How can an antibody grip a surface where greasy side chains lie among loops rich in polar backbone groups? This site on a DUF1905 domain-containing protein poses that problem: covering its aromatic rings is favorable, but any polar group buried with them gives up water and needs a new partner.

The target sequence is: MEHIFTAKIERFEMQGGWHYVLVPIELSKPLEYLAINFGFIAVNAKIGSSSWETSLLPKGDGRHFIALPAKIRSKEKLSRGTEIEVSFETRTGKKK

The starting antibody Fv is: VH: EVTLKESGPALVKPTQTLTLTCTFSGFSLSDRRAFDGWIRQPPGKALEWLANINFYDRKGYNPSLKNRLTISKDTSKNQVVLTMTNMDPVDTATYYCARNDGRGIDVWGQGTMVTVSS VL: DIQMTQSPSSLSASVGDRVTITCLASEDIIFFLAWYQQKPGKAPKLLIYAADRLHSGVPSRFSGSGSGTDYTLTISSLQPEDFATYYCQQGFGEPATFGGGTKVEIK

Predicted structure:
């Protein structure tokens, strides 16, 4: 089942500052039963022409985010503040 | 406030099966994001993660011990149970029950010392 | 398995000293790292989660930093109650492995 949303690219202020998009809670909360370890939900994410295996990662406040690796950001010409459409599907396999 | 208490034998003979029970008080066992589990610490040594289980019965095991470990929960008794087969003197350790709320292990039991000897 | 290499294994320090402890992960754990304090005969207590977020009730002299594979716990001004063993733990991969510990002793 594909889930689609639009989000603004943000960056954590902590050292090393990952770029991310925040997942709408109405999409992530029903999926919490799939979580492993520290609350990771395994997904395939898609932005533009890029598709990659990743996870919905817990932000610590009940919300989840998708981290945006530098390779994906470079290919899709993404920067902090850009609004983008993100899609994802949950994976049946365990993370690893 | 949630508290955890370990119960089980203090002495186990080699080859026997250890069963440890963790009892939760102060209710929050229905936290769907929490993982409850077990960590051990041999005397003077580092902490070693053993197993965890969440609200949805998702289980994780330390791969080096996976064939010896079973974790289960009994929600009617607010308990999480660890079984470890074929105990050996090297398994002598303090065993902790622990709750991970998705951020880290924020609740620990007091620990129970398990000695494995003839 | 993700190995956590913690250093130093022990250190001696005086009250008021700045203390720095490091953990290196064998692969990228983004920032899913926790720090614990353990005193003799007691269960560990959570200090820091998500690499740099202070757990409730932990004094502000404790701080965490790092991302990727390199992580640091800092005690800005060591107090008498801070003499303990400190552990990191990654929460990114299964099993959720701990570092080997750092014992902080009175000089």

All structures and binding outcomes here come from computation, with no experiment behind them. H: and L: mark the binder's heavy and light chains, each numbered sequentially, and residues without a prefix belong to the target. Each mutant is built on and compared with the running best, initially the starting design.

## H:R58I + L:F31Y

What happens with isoleucine in place of a CDR-H2 arginine and an added hydroxyl on a CDR-L1 ring?

Result: The mutant is predicted to bind more weakly. In the starting design, H:R58 hydrogen-bonds to the L34 backbone and lies against L34 and I36, while L:F31 sits among F12, W18 and F65. Isoleucine cannot make that bond, and a hydroxyl may suit the aromatic cluster poorly, but the mutant has no reliable pose and neither change is isolated.

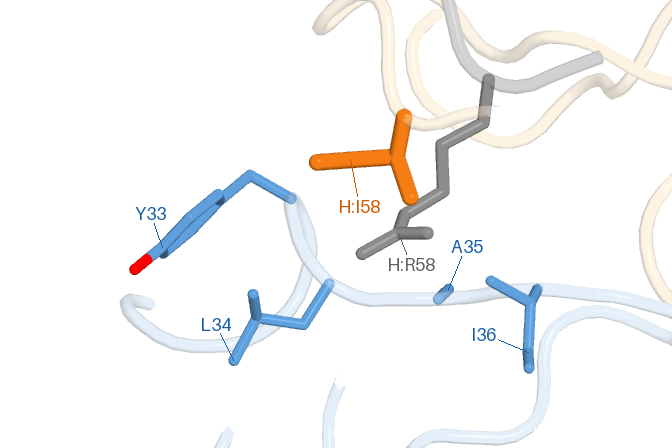
H:R58I near Y33, L34, A35 and I36, with the old side chain gray, the new one orange and target residues blue. Each close-up shows one of several predicted models, with close polar atoms joined by dashes; the text counts only contacts that most of the models share.

## H:Y56L + L:R53Y

What if CDR-H2 loses a tyrosine while CDR-L2 gains one?

Result: This pair comes out far behind in the prediction. H:Y56 rests against Y33, whereas L:R53 has no consistent partner. Losing the contact between rings is a possible cost, though the modelled complex is too uncertain to tell.

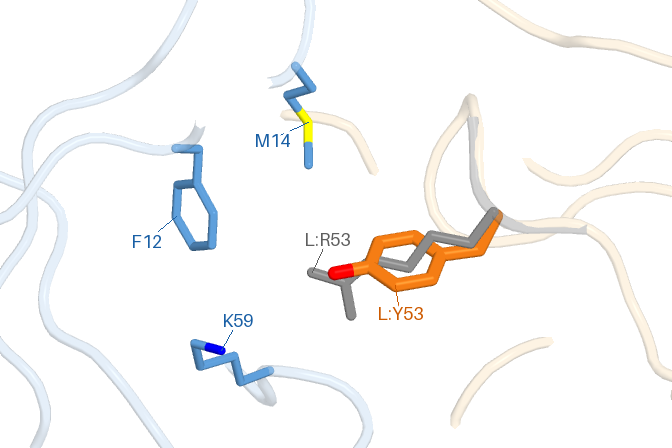
L:R53Y, overlaid on the earlier design's pose, with F12, M14 and K59.

## H:N54R

How does a long, charged arginine fare in place of this CDR-H2 asparagine?

Result: H:N54R is predicted to bind much more weakly. The asparagine only grazes A35. Arginine may be too bulky so near the target's loop, but its placement is unresolved.

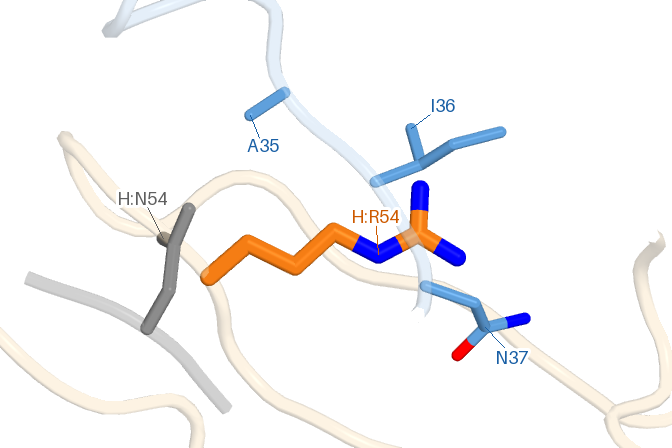
H:N54R with A35, I36 and N37.

## H:R103N

What does the opposite exchange do in CDR-H3?

Result: H:R103N comes out behind in the prediction. The arginine makes only glancing contact with F38 and G60, and the mutant cannot be placed with confidence. Reach or charge may matter, but these contacts do not explain the loss.

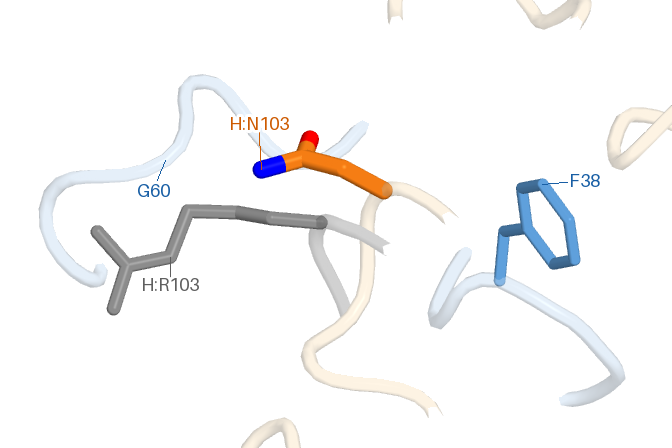
H:R103N with F38 and G60.

## L:D52W + L:Q89F

What comes of making two polar light-chain residues aromatic?

Result: Predicted binding is about the same, so the starting design remains the running best. L:W52 meets M14 and L:F89 meets F38, just as their predecessors do. H:F35 also picks up F38, without a net benefit.

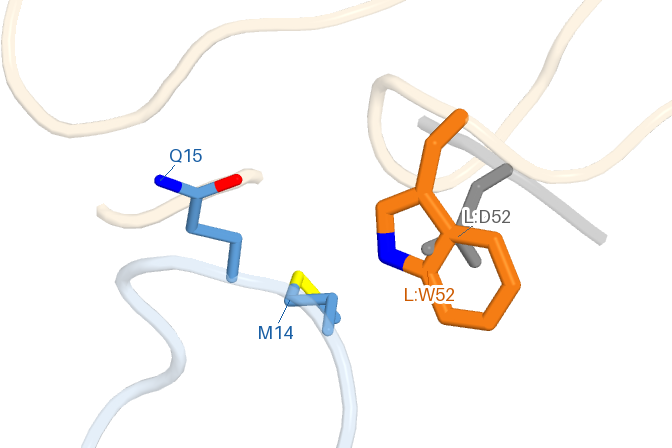
L:D52W with M14 and Q15.

## H:G60S + L:G91S

What if glycines in CDR-H2 and CDR-L3 both become serine?

Result: The mutant is predicted to bind more tightly and becomes the running best. H:G60 has no steady partner, but H:S60 hydrogen-bonds to N37. Where L:G91 merely brushes N37, F38 and F40, L:S91 settles against F38 and bonds to K95 through its own backbone.

Elsewhere, H:R33 reaches G62, H:F35 reaches G39 and H:I105 reaches F38. Small side chains plausibly fill gaps around the target's loop, though neither serine can take the credit alone.

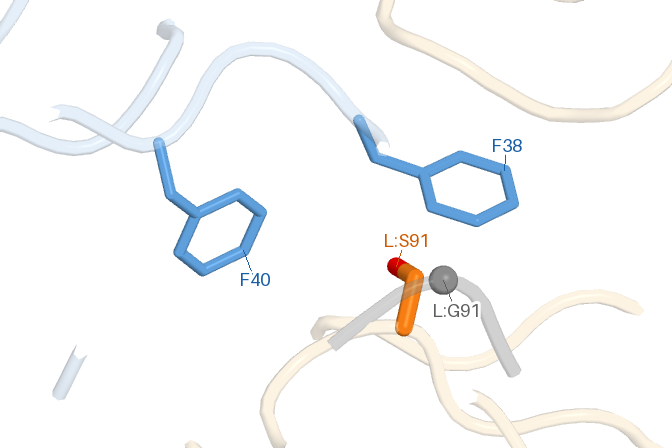
L:G91S with F38 and F40.

## H:Y56F + L:Q89L

With both serines in place, what follows from making these two side chains less polar?

Result: The pair comes out behind in the prediction. H:Y56 touches E32 and Y33, and phenylalanine keeps only Y33. Leucine lies more fully against F38 than L:Q89 does. Farther away, L:F31 loses Q15 and W18, and the L:A50 backbone loses its hydrogen bond to Q15. Which change is responsible is unclear.

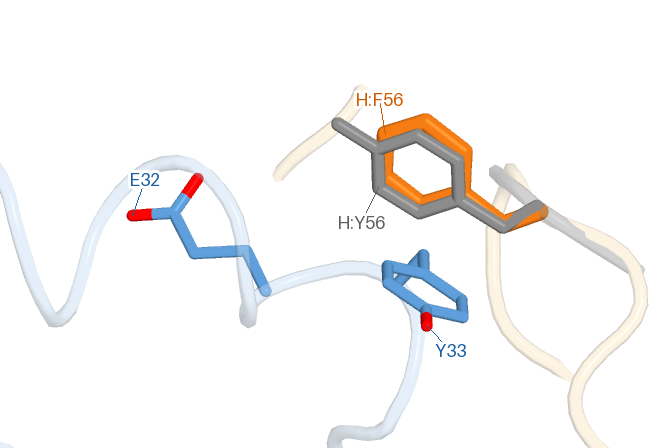
H:Y56F with E32 and Y33.

## H:N54R with the serines

How does this arginine behave in the new running best?

Result: It is predicted to bind much more weakly. H:N54 now hydrogen-bonds to the A35 backbone, a short-range contact that arginine probably cannot reproduce. No dependable pose emerges to confirm this.

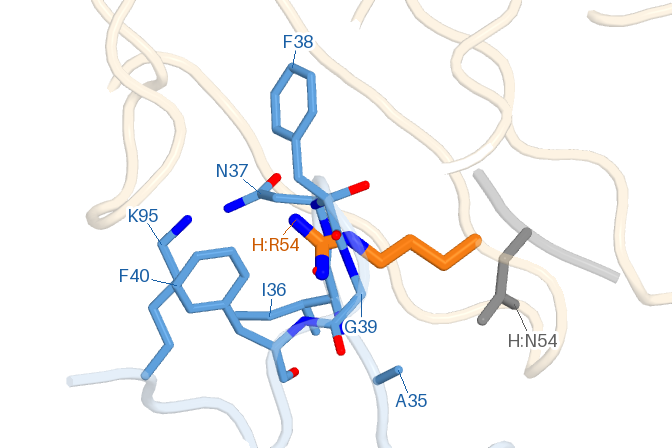
H:N54R, overlaid on the earlier design's pose, with target residues A35 through F40 and K95.

## L:E94S

What happens when a CDR-L3 glutamate shrinks to a neutral serine?

Result: L:E94S falls behind in the prediction. Glutamate lightly touches I36, N37 and K95, while serine hydrogen-bonds to N37. H:N52 gains a bond to the N37 backbone, L:D28 meets W18, L:F31 trades Q15 and W18 for M14, and L:A50 loses its bond to Q15. Removing a negative charge near K95 may outweigh the new bonds.

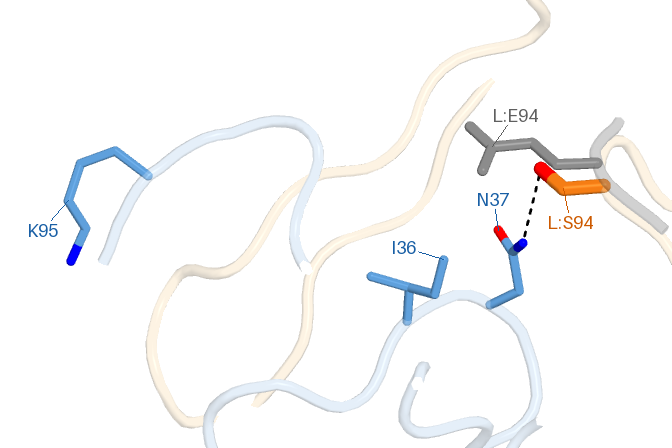
L:E94S with I36, N37 and K95.

## H:G102A

What does one added methyl group do in CDR-H3?

Result: H:G102A comes out ahead in the prediction and joins the serines in the running best. Glycine only skims F38 and P58, whereas alanine sits against the P58 ring, probably filling a small gap and perhaps steadying the loop. H:R33 gains contact with E32, and H:N52 and H:N100 both bond to the N37 backbone.

The contacts of L:F31 with Q15 and W18, and of L:A50 with Q15, vanish here too, so their loss alone is a poor explanation for the earlier setbacks.

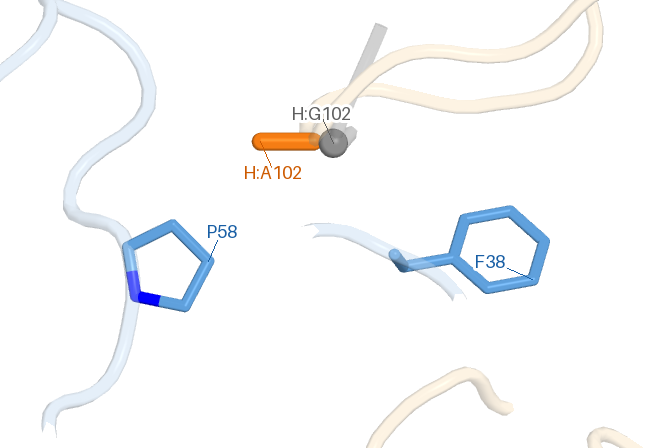
H:G102A with F38 and P58.

## H:N54R + H:R103L

What if CDR-H2 gains an arginine while CDR-H3 trades one for leucine?

Result: The mutant is predicted to bind far more weakly. In the running best, H:N54 bonds to the backbone of Y33 and A35, and H:R103 to that of G60. Both anchors are replaced at once, and without a trustworthy pose their shares of the loss are unknown.

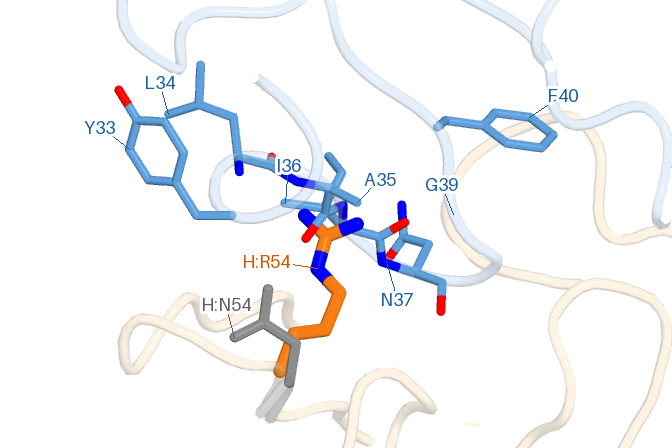
H:N54R, overlaid on the earlier design's pose, with Y33 through N37, G39 and F40.

## L:F32Y

How does a hydroxyl on this CDR-L1 ring affect the interface?

Result: L:F32Y comes out about level in the prediction and is not kept. Phenylalanine nestles among F40, L57, P58 and F65. Tyrosine gives up F65 but bonds to the P58 backbone, while H:R33 exchanges its salt bridge with E32 for a bond to the D61 backbone. Gains and losses appear to cancel.

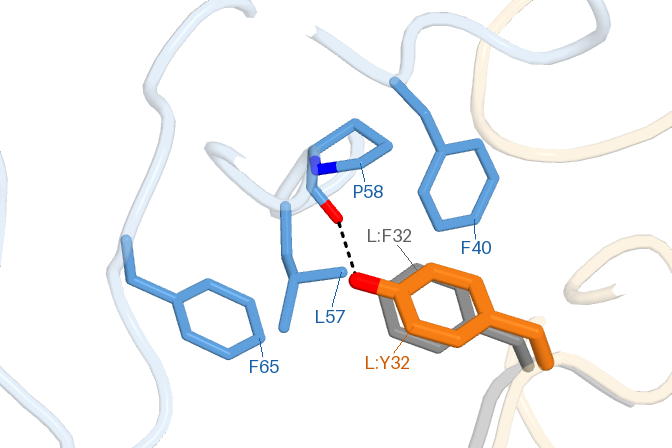
L:F32Y with F40, L57, P58 and F65.

## H:Y56F

What does removing this CDR-H2 hydroxyl do by itself?

Result: Predicted binding is essentially unchanged, and the running best keeps tyrosine. Phenylalanine preserves the Y33 contact and also touches E32, so the hydroxyl seems dispensable. That casts suspicion on L:Q89L in the earlier pair, although the background now differs.

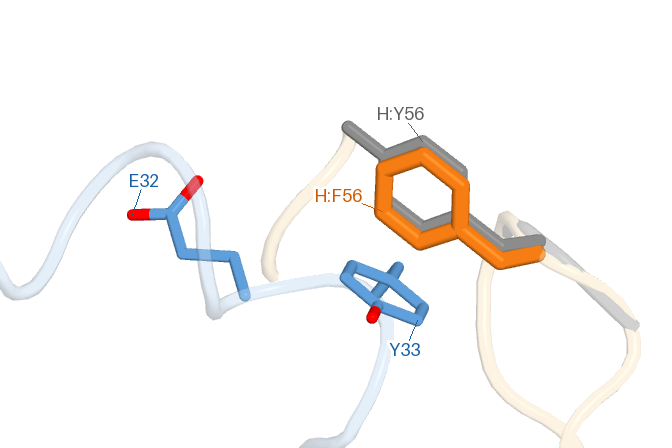
H:Y56F with E32 and Y33.

## H:N54R with the serines and alanine

How does H:N54R fare when H:R103 is left intact?

Result: It comes out far behind in the prediction. The asparagine that bonds to the Y33 and A35 backbone is gone, and no convincing pose is found. This change is costly in every background tried, which suggests that arginine's size or charge fits poorly here.

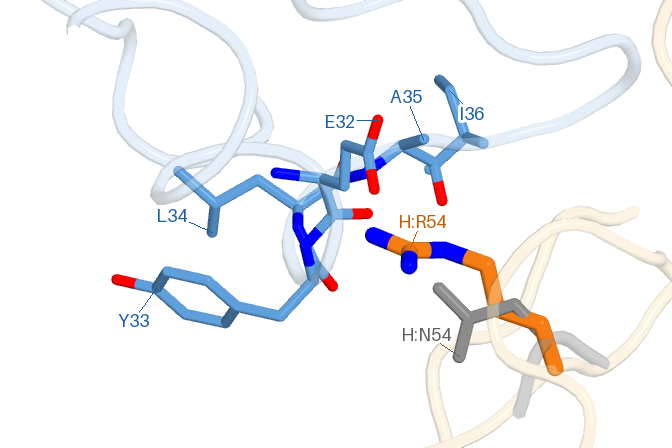
H:N54R, overlaid on the earlier design's pose, with E32 through I36.

## H:A102G + L:S91G

What happens if these two glycines return while H:S60 stays?

Result: The mutant is predicted to bind much more weakly and is set aside. The packing of H:A102 against P58 and of L:S91 against F38 fades to faint contact. H:R33 loses E32, salt bridge included, and H:N52 loses its bond to N37. New contacts from L:D52 to M14 and from the L:G93 backbone to N37 do not compensate. H:S60 alone is evidently not enough to hold the gain.

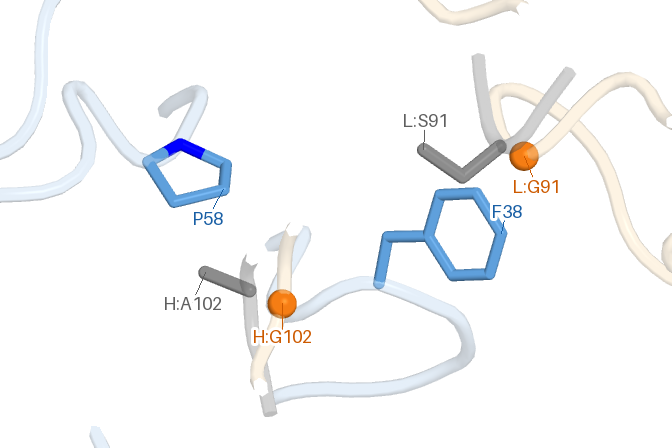
H:A102G + L:S91G with F38 and P58.

## The overall best

The best design carries H:G60S + H:G102A + L:G91S. It is predicted to bind much more tightly than the starting design, with moderate confidence in the modelled interface.

Its sequence is: VH: EVTLKESGPALVKPTQTLTLTCTFSGFSLSDRRAFDGWIRQPPGKALEWLANINFYDRKSYNPSLKNRLTISKDTSKNQVVLTMTNMDPVDTATYYCARNDARGIDVWGQGTMVTVSS VL: DIQMTQSPSSLSASVGDRVTITCLASEDIIFFLAWYQQKPGKAPKLLIYAADRLHSGVPSRFSGSGSGTDYTLTISSLQPEDFATYYCQQSFGEPATFGGGTKVEIK

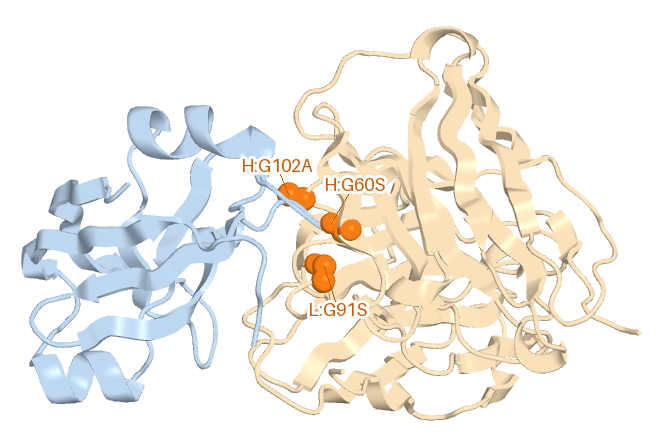
The whole final complex, with the target pale blue, the binder pale orange and the side chains that differ from the start as orange spheres.

## What does this target want from a binder?

The predictions favor a close fit around F38 and P58, with small side chains in place of glycine: alanine at H:102, and serine at L:91, introduced alongside serine at H:60. Aromatic rings cover the broader hydrophobic surface in the model. H:F35 lies along A35 through G39, L:F31 meets F12, M14 and F65, and L:F32 and L:F92 share F40 and L57. Either phenylalanine or tyrosine serves at H:56 and L:32.

The target's backbone is met by polar side chains: compact asparagines at H:52, H:54 and H:100, and longer arginines at H:58 and H:103. H:R33 supplies the charge partner for E32.

Above all, the predictions argue against arginine at H:54 and against restoring glycine at both H:102 and L:91. They also disfavor H:R103N and L:E94S, as well as the pairs H:R58I + L:F31Y, H:Y56L + L:R53Y and H:Y56F + L:Q89L. Added aromatic bulk at L:52 and L:89 together brings no predicted gain, whereas the favored changes add only a few atoms next to the target's loops.